A helical surface crowded with both positive and negative charges poses a difficult chemical problem. A binder has to cover the nonpolar patches between the charges, yet each charged group it buries gives up water and needs a polar partner in return. The target here, a bacterial thiamine-binding protein domain-containing protein, presented such a surface to a nanobody. The structures were modeled rather than measured, so every effect on binding is a prediction.

Target sequence: MPIFDISVSPLGTGSTSVSRYVRAAFEVIKKSGLKYTLSPMGTCLQGDWDKIFATIKQIHDTLADMGCGRLVTSIRIDDRRDKEQPMQAKVERVLGQK

Starting nanobody: QVQLVESGGGLVQAGGSLRLSCAASGFIDSYSQYWWYRQAPGKEREWVAAIAVGRGNIWYADSVKGRFTISRDNAKNTVYLQMNSLKPEDTAVYYCNVLQFFEGDDIEDYWGQGTQVTVSA

Structure prediction before any mutation:
């Protein structure tokens, strides 16, 4: 399952409009049912490729409907297809940690 | 303040059809979205369809695409979910939801009480 790190940035809006758009984008992510983690710089999503891209488009449609005339979205994808080593799920057996 | 009342649920045999209605009272902003969700016993609530009040954008979950149609009444404040070719796995409580995006930081999320849909084999 790929991991997406996305950041949706409204451009050319007043400062008071930005938090509204950011909150709306987050609500769409919540309603999508995708696994997500918020961070100060954006949102990390994990799930099906098509579902994630459809959600991103839905965010753009939503913010445009709200009056946002220009959006720039940064997407970084960690697409690990390591066939020999399951990676994420086995991590909890870590290394001794706690 | 928004209140939502769903109706139109019932018992139907597989392959049948039902039409759900969601009547909203109160002010619905042109930036709002209506969502239909469903929750089967023992499962998480999942969305099935959504429609924007403003430009009328429509979204469907893959599981219902081609079988369900969401629409909004021209008089506004009422949204429908036409469900065709129903399957037993469509059995769930169906919820109407309104998500409103106001200026500033206010986002309001209203839920109805739900209507039961049961599809028998």
């Amino acid at each position: 399952m790929p991991i997406f790190d996305i950041s949706v940035s409204p451009l050319g809006t007043g400062s008071t409009s930005v938090s509204r758009y950011v909150r709306a984008a987050f609500e769409v992510i919540k309603k999508s049912g995708l696994k997500y983690t918020l961070s100060p710089m954006g949102t990390c999503l994990q799930g099906d490729w098509d579902k994630i891209f459809a959600t991103i488009k839905q965010i753009h449609d939503t913010l445009a409907d709200m009056g946002c005339g220009r959006l720039v979205t940064s997407i970084r994808i960690d697409d690990r297809r390591d066939k020999e080593q399951p990676m994420q799920a086995k991590v909890e057996r870590v290394l001794g940690q706690k | 303040q928004v209140q939502l009342v769903e109706s139109g649920g019932g018992l139907v045999q597989a392959g049948g059809s039902l039409r759900l209605s969601c009547a909203a009272s109160g002010f619905i902003d042109s930036y709002s979205q209506y969502w239909w969700y469903r929750q089967a016993p023992g499962k998480e609530r999942e969305w099935v369809a959504a429609i924007a009040v403003g430009r009328g954008n429509i979204w469907y979950a893959d599981s219902v695409k081609g079988r369900f149609t969401i629409s909004r009444d021209n008089a506004k404040n009422t949204v429908y979910l036409q469900m065709n070719s129903l399957k037993p796995e469509d059995t769930a409580v169906y919820y109407c939801n309104v998500l409103q995006f106001f200026e500033g930081d206010d986002i309001e999320d209203y839920w109805g009480q739900g209507t039961q849909v049961t599809v028998s084999a």

Residues are numbered sequentially along each chain, without an antibody numbering scheme. The nanobody's CDR3 loop lay against the target's Arg20, Arg23, Glu27 and Lys31, while CDR2 faced the target's Asp61 and Asp65. Each mutant was made from the reference, the best design up to that point, and compared with it.

The first mutant combined A52R in CDR2 with D105E in CDR3 and was a poorer predicted binder. In the reference, Ala52 only grazed the target's Asp65, while Asp105 hydrogen-bonded to the target's Ser19 and, through its backbone, to Arg23. The mutant had no reliable pose. Both mutations lengthened side chains, so crowding at either site was a possible cause.

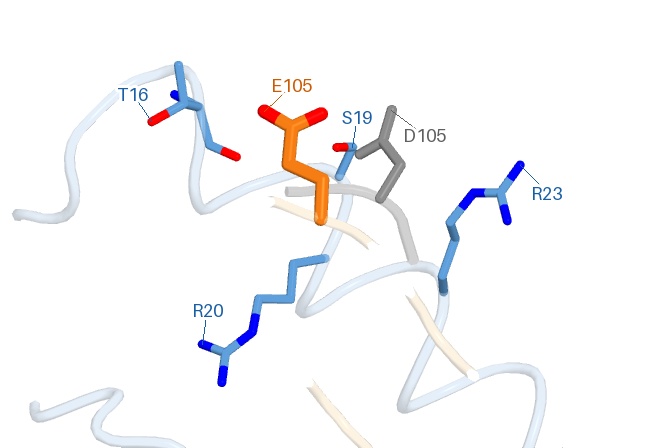
D105E laid onto the earlier design's pose near the target's Ser19, Arg20 and Arg23, with the old side chain gray, the new one orange and target residues blue. The close-ups each come from a single predicted structure, whose polar contacts are dashed; the description keeps to bonds found in a majority of the models.

G54D with D105L was predicted to bind worse and could not be placed with confidence. Gly54 in CDR2 had sat at the edge of the target's Asp65, where a new carboxylate might be repelled. Leucine at 105 could not make the side-chain hydrogen bond to Ser19 and brought a nonpolar group into polar surroundings.

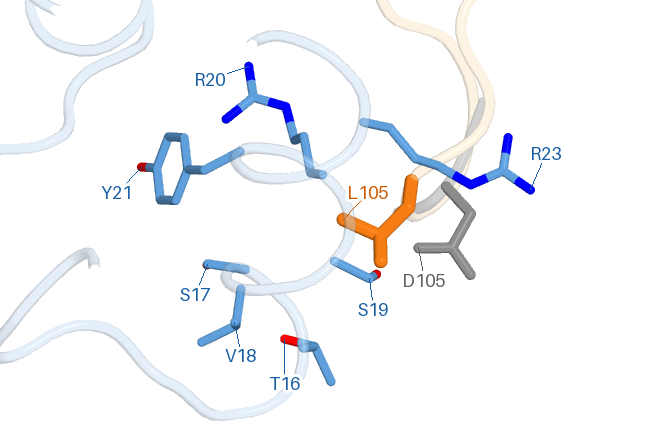
D105L superimposed on the earlier pose, with the target's Ser19, Arg20 and Arg23.

Predicted affinity was lower for the CDR3 pair L99I and F101S. Leu99 had rested on the target's Glu27 and Lys31, and Phe101 covered its Ala24, Thr62 and Met66. No dependable pose emerged. Serine is too small and polar to replace a phenyl ring on such a patch, although the altered branching at 99 may also have mattered.

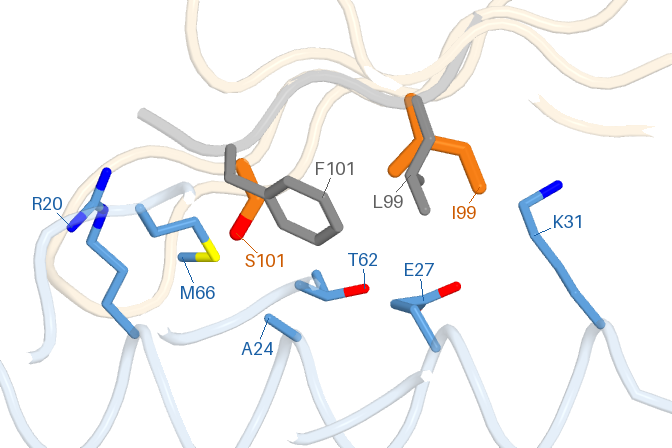
L99I and F101S set on the earlier pose, facing the target's Ala24, Glu27, Lys31, Thr62 and Met66.

G54T together with D109Y gave a poorer predicted binder, with an uncertain pose. Asp109 in CDR3 had formed a salt bridge with the target's Lys31, despite lying near the like-charged Glu27. Tyrosine removed the repulsion but could not keep the salt bridge. Threonine also put a branched side chain beside the target's Asp65, where glycine had none.

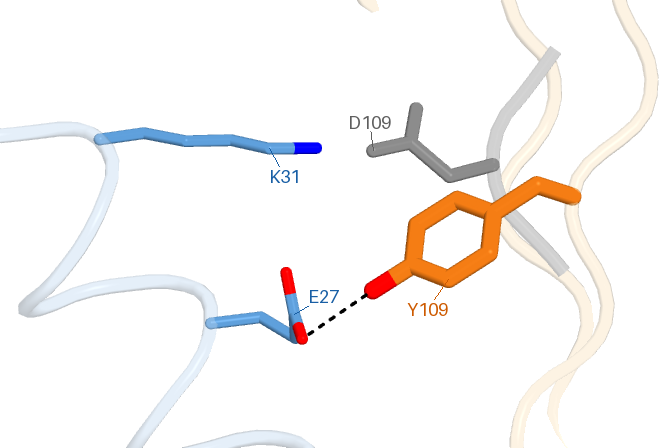
D109Y beside the target's Glu27 and Lys31.

The mutant carrying F102D and G104F, both in CDR3, was predicted to bind worse. The backbone of Phe102 had hydrogen-bonded to the target's Arg20, which Gly104 just brushed. Aspartate might seem a natural partner for arginine, but no reliable pose was found. Since the original bond came from the backbone, a change in loop shape could have undone it.

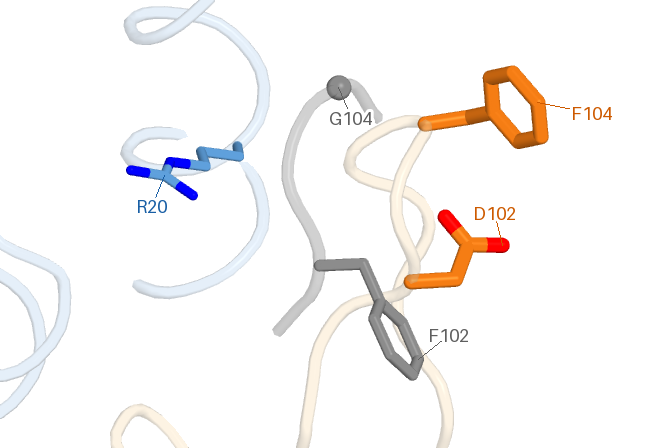
F102D and G104F near the target's Arg20.

R55Q and W59L in CDR2 lowered predicted affinity and left the pose unresolved. Arg55 had lain against the target's Asp65, and Trp59 across its Gln58 and Asp61. The mutant lost both a positive charge near acidic residues and a broad aromatic surface, and their effects could not be separated.

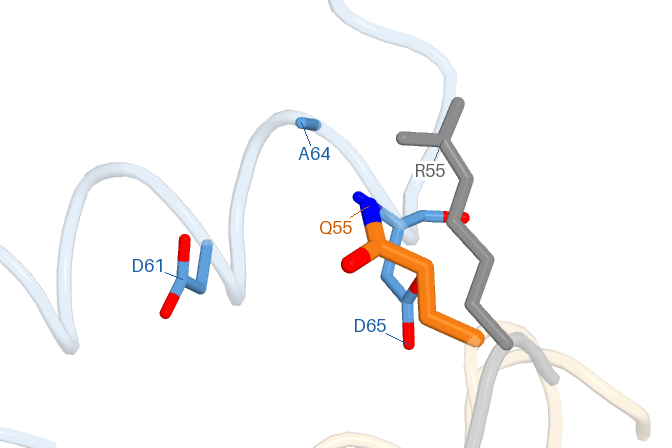
R55Q overlaid on the earlier pose, with the target's Asp61, Ala64 and Asp65.

G54N with D105G was a far better predicted binder and became the reference. Where glycine had hardly reached the target's Asp65, Asn54 packed against it and hydrogen-bonded to its backbone and side chain. A neutral amide can donate hydrogen bonds to an acidic residue without repelling it. Gly105 gave up the bond to Ser19 but kept the backbone bond to Arg23, and Phe101 gained contact with the target's Glu27. Glycine may have let CDR3 settle more closely, though either mutation could have supplied the gain.

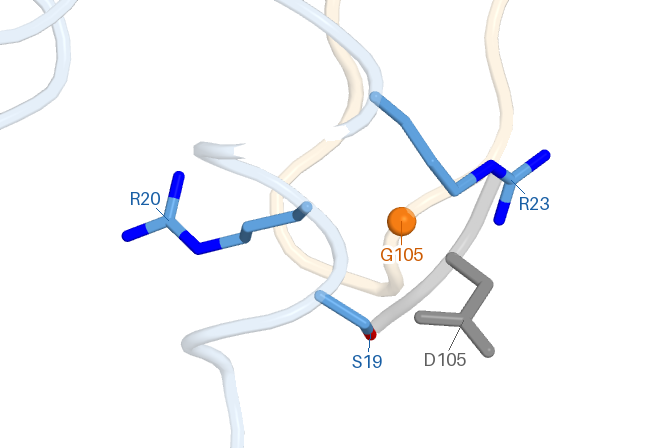
D105G next to the target's Ser19, Arg20 and Arg23.

A52S alone left predicted affinity essentially unchanged and was not retained. The serine hydroxyl turned a glancing contact with the target's Asp65 into a hydrogen bond. Such a bond may do little more than replace one that each group had made with water.

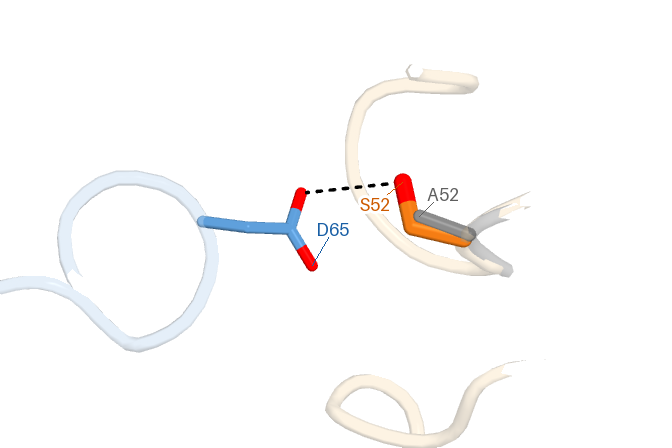
A52S beside the target's Asp65.

S30K in CDR1 was predicted to bind better, and this mutant became the reference. Ser30 had only skirted the target's Asp65, and Lys30 made no persistent contact at all, so the contacts did not explain the gain. Longer-range attraction to the acidic part of the site was one possibility.

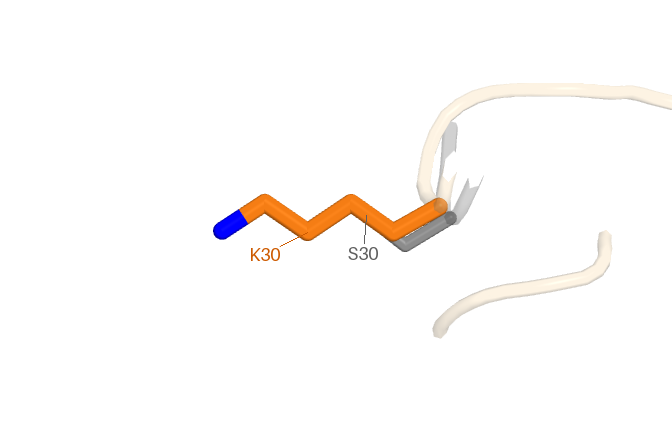
S30K, with no target residue close enough to be drawn.

Combining Q33S in CDR1 with A52Y produced a much poorer predicted binder that had no reliable pose. Gln33 had hydrogen-bonded to the target's Thr62, a distance that serine probably could not span. Tyrosine may also have been too large for the space that Ala52 occupied beside Asp65.

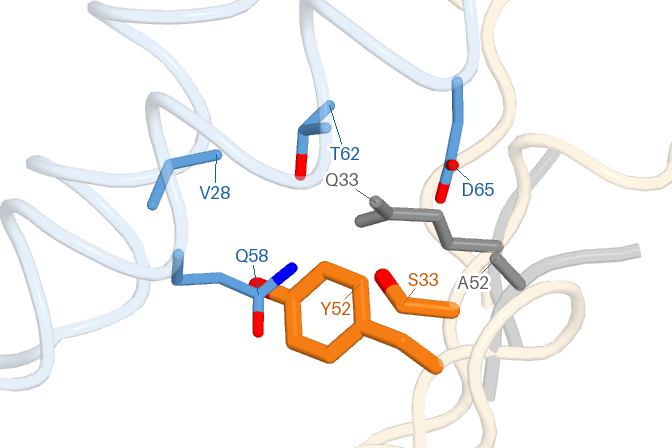
Q33S and A52Y with the target's Gln58, Thr62 and Asp65.

K30R with R55G was predicted to bind about as well as the reference, which stayed in place. Arg30, like lysine, had no lasting contact. Gly55 lost the packing and backbone hydrogen bond that Arg55 had made with the target's Asp65. Asn54 also lost its bond to that residue's backbone, and Phe101 its contact with Glu27. However, the nanobody's Asn57 now packed on Asp61 and hydrogen-bonded to Asp65, suggesting that CDR2 could compensate with a different set of contacts.

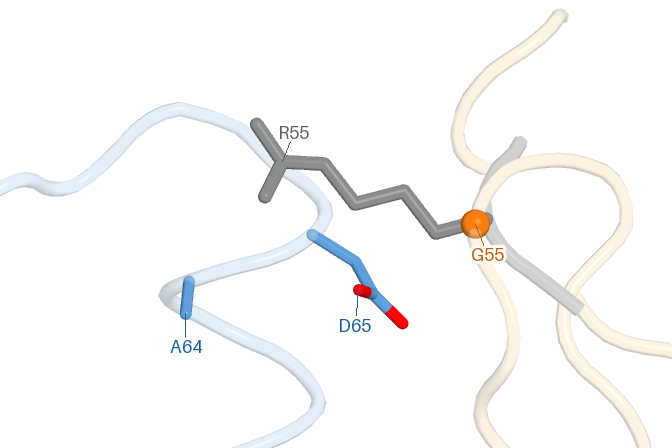
R55G near the target's Ala64 and Asp65.

With I107T and D109V in CDR3, predicted affinity was far lower and the pose was uncertain. Ile107 had packed against the target's Arg23 and Glu27, whose long side chains offer nonpolar surface beneath their charged tips. Threonine would cover less of it, and valine at 109 could not form the salt bridge to Lys31. Both replacements of Asp109 thus appeared in poorer predicted binders, though neither was tested alone.

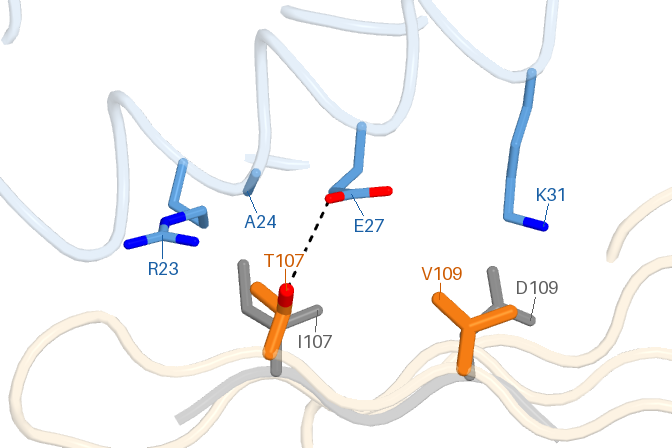
I107T and D109V facing the target's Arg23, Glu27 and Lys31.

N54R and G104S made no clear difference to predicted binding and were set aside. Arg54 packed on the target's Asp65 and hydrogen-bonded to its backbone, as Asn54 did in the reference, without adding a salt bridge. Neither glycine nor serine at 104 held a steady contact. Position 54 apparently accepted hydrogen-bond donors of quite different lengths.

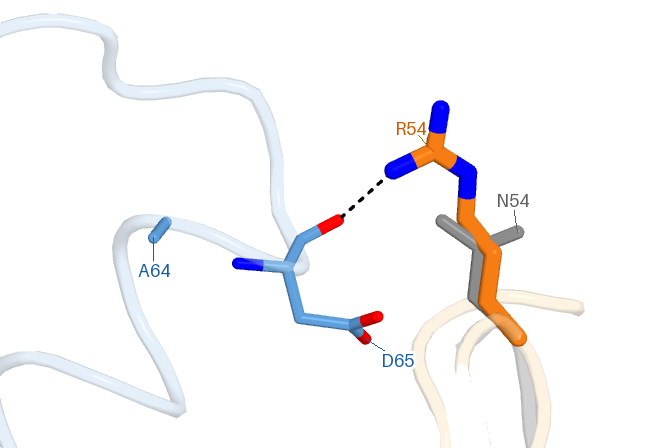
N54R with the target's Ala64 and Asp65.

The mutant bearing L99Y and F101W was predicted to bind much worse, and no pose could be trusted. Leu99 and Phe101 had together covered the target's Ala24, Glu27, Lys31, Thr62 and Met66. Larger rings may not have fitted there. Because the earlier I99 and S101 combination had also fared poorly, this region seemed to call for a particular shape.

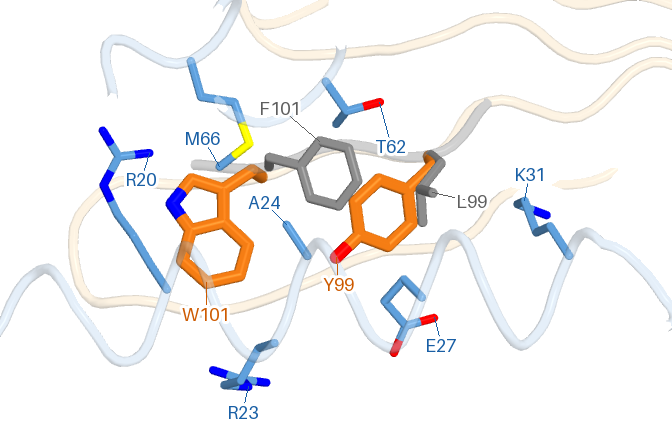
L99Y and F101W placed on the earlier pose, over the target's Ala24, Glu27, Lys31, Thr62 and Met66.

N54T with G105I was a far poorer predicted binder. Thr54 lost asparagine's hold on the target's Asp65, while Ile105 packed on Ser19 but lacked glycine's backbone bond to Arg23. Phe101 lost contact with Glu27. Arg55 exchanged its backbone bond to Asp65 for a salt bridge, and Asn57 gained a hydrogen bond there, but these evidently did not make up the loss. Two β-branched residues may have displaced the loops that carried them.

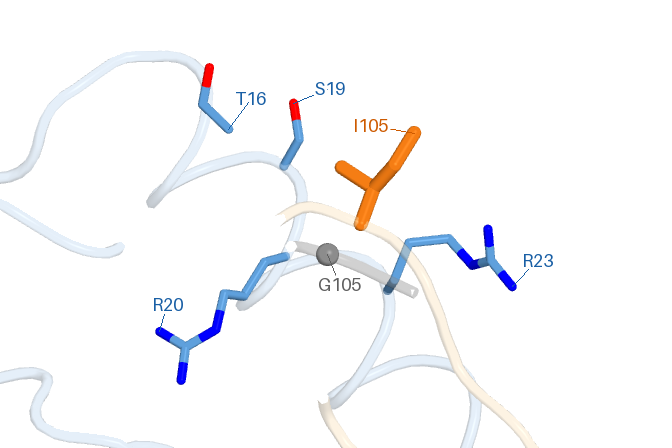
G105I near the target's Ser19, Arg20 and Arg23.

A52S, now on the background containing Lys30, was again an equivalent predicted binder and was not kept. This time serine merely grazed the target's Asp65, as alanine did. The earlier hydrogen bond therefore seemed to be marginal.

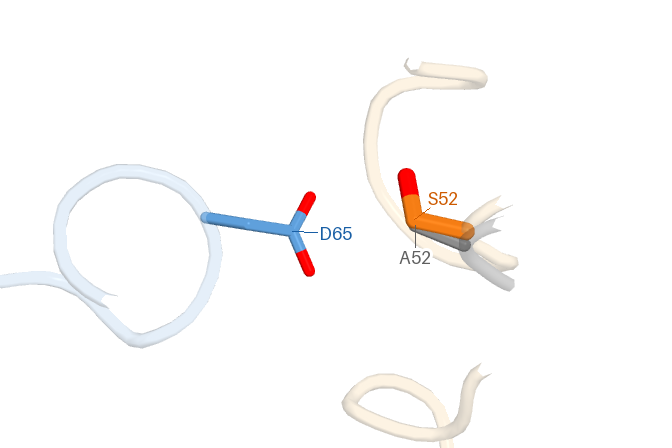
A52S and the target's Asp65.

Predicted affinity was higher with R55K and N57Y, and this CDR2 mutant became the reference. Lys55 kept arginine's packing and backbone bond with the target's Asp65 and added a hydrogen bond to the backbone of Ala64. Asn57 had scarcely reached Asp61 and Asp65, whereas Tyr57 packed against both. Ala52 also closed onto Asp65, while Leu99 lost contact with Glu27. The ring plausibly supplied a broad surface that the short amide could not.

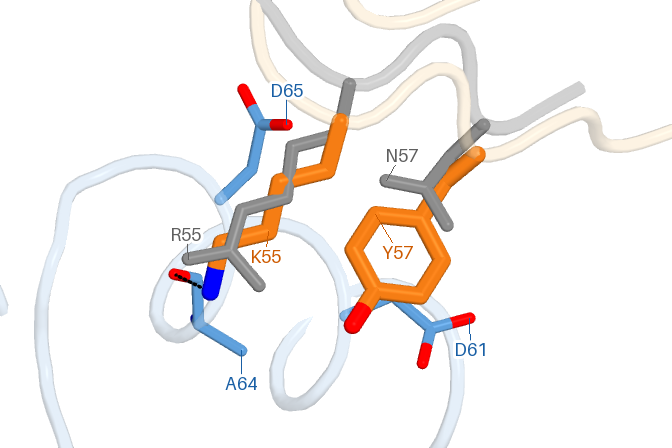
R55K and N57Y against the target's Asp61, Ala64 and Asp65.

The reversion K55R was predicted to bind about equally well, so Lys55 remained. Arginine preserved the contacts with the target's Asp65 but lacked the bond to Ala64. That bond was apparently dispensable, which pointed to Tyr57 as the main source of the preceding gain.

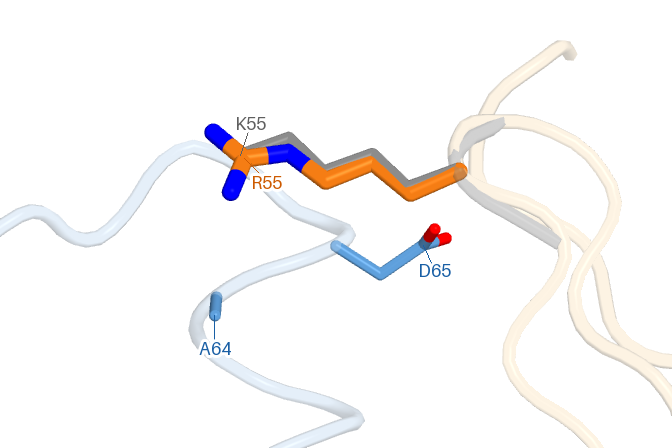
K55R beside the target's Ala64 and Asp65.

Y57F left predicted affinity about the same, and Tyr57 was kept. Phenylalanine packed on the target's Asp61 and Asp65 just as tyrosine had, suggesting that the ring mattered more than the hydroxyl. A close approach between the nanobody's Asp62 and the target's Asp50 also disappeared, without evident benefit.

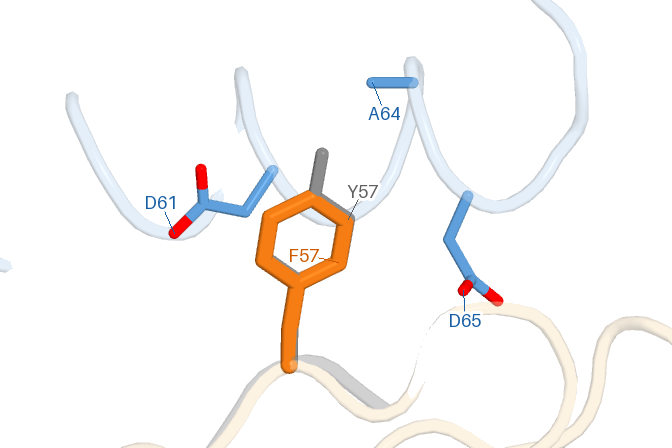
Y57F with the target's Asp61, Ala64 and Asp65.

The best design overall carried S30K, G54N, R55K, N57Y and D105G. It was a far better predicted binder than the starting nanobody, and its interface was modeled with confidence.

Final nanobody: QVQLVESGGGLVQAGGSLRLSCAASGFIDKYSQYWWYRQAPGKEREWVAAIAVNKGYIWYADSVKGRFTISRDNAKNTVYLQMNSLKPEDTAVYYCNVLQFFEGGDIEDYWGQGTQVTVSA

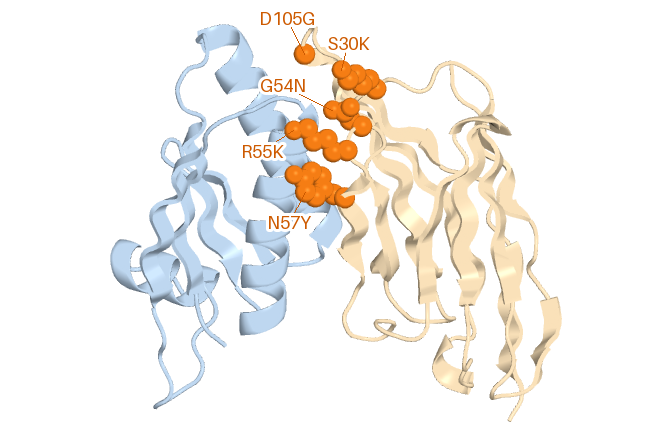
The whole final complex, with the target pale blue, the nanobody pale orange and side chains that differ from the start as orange spheres.

The predictions favored a close nonpolar fit from CDR3, with Phe101 over the target's Ala24, Thr62 and Met66, Leu99 against its Lys31, and Ile107 along its Arg23 and Glu27. Polar contacts surrounded this core. The nanobody's Tyr37, Asn97 and Asp109 engaged the target's Lys31, Gln33 reached its Thr62, and the CDR3 backbone bonded to its Arg20 and Arg23, with glycine favored at 105. Against the target's Asp61 and Asp65, the predictions favored aromatic rings at nanobody positions 57 and 59 and a donor such as asparagine or arginine at 54. Lysine and arginine served equally at 55, and lysine helped at 30 without a steady contact.

The predictions disfavored large residues at 52, aspartate or threonine at 54, bulky side chains at 105, a resized ring at 101, and loss of Gln33, Trp59, Ile107 or Asp109. These cautions came from paired mutations and so remained tentative for any single position.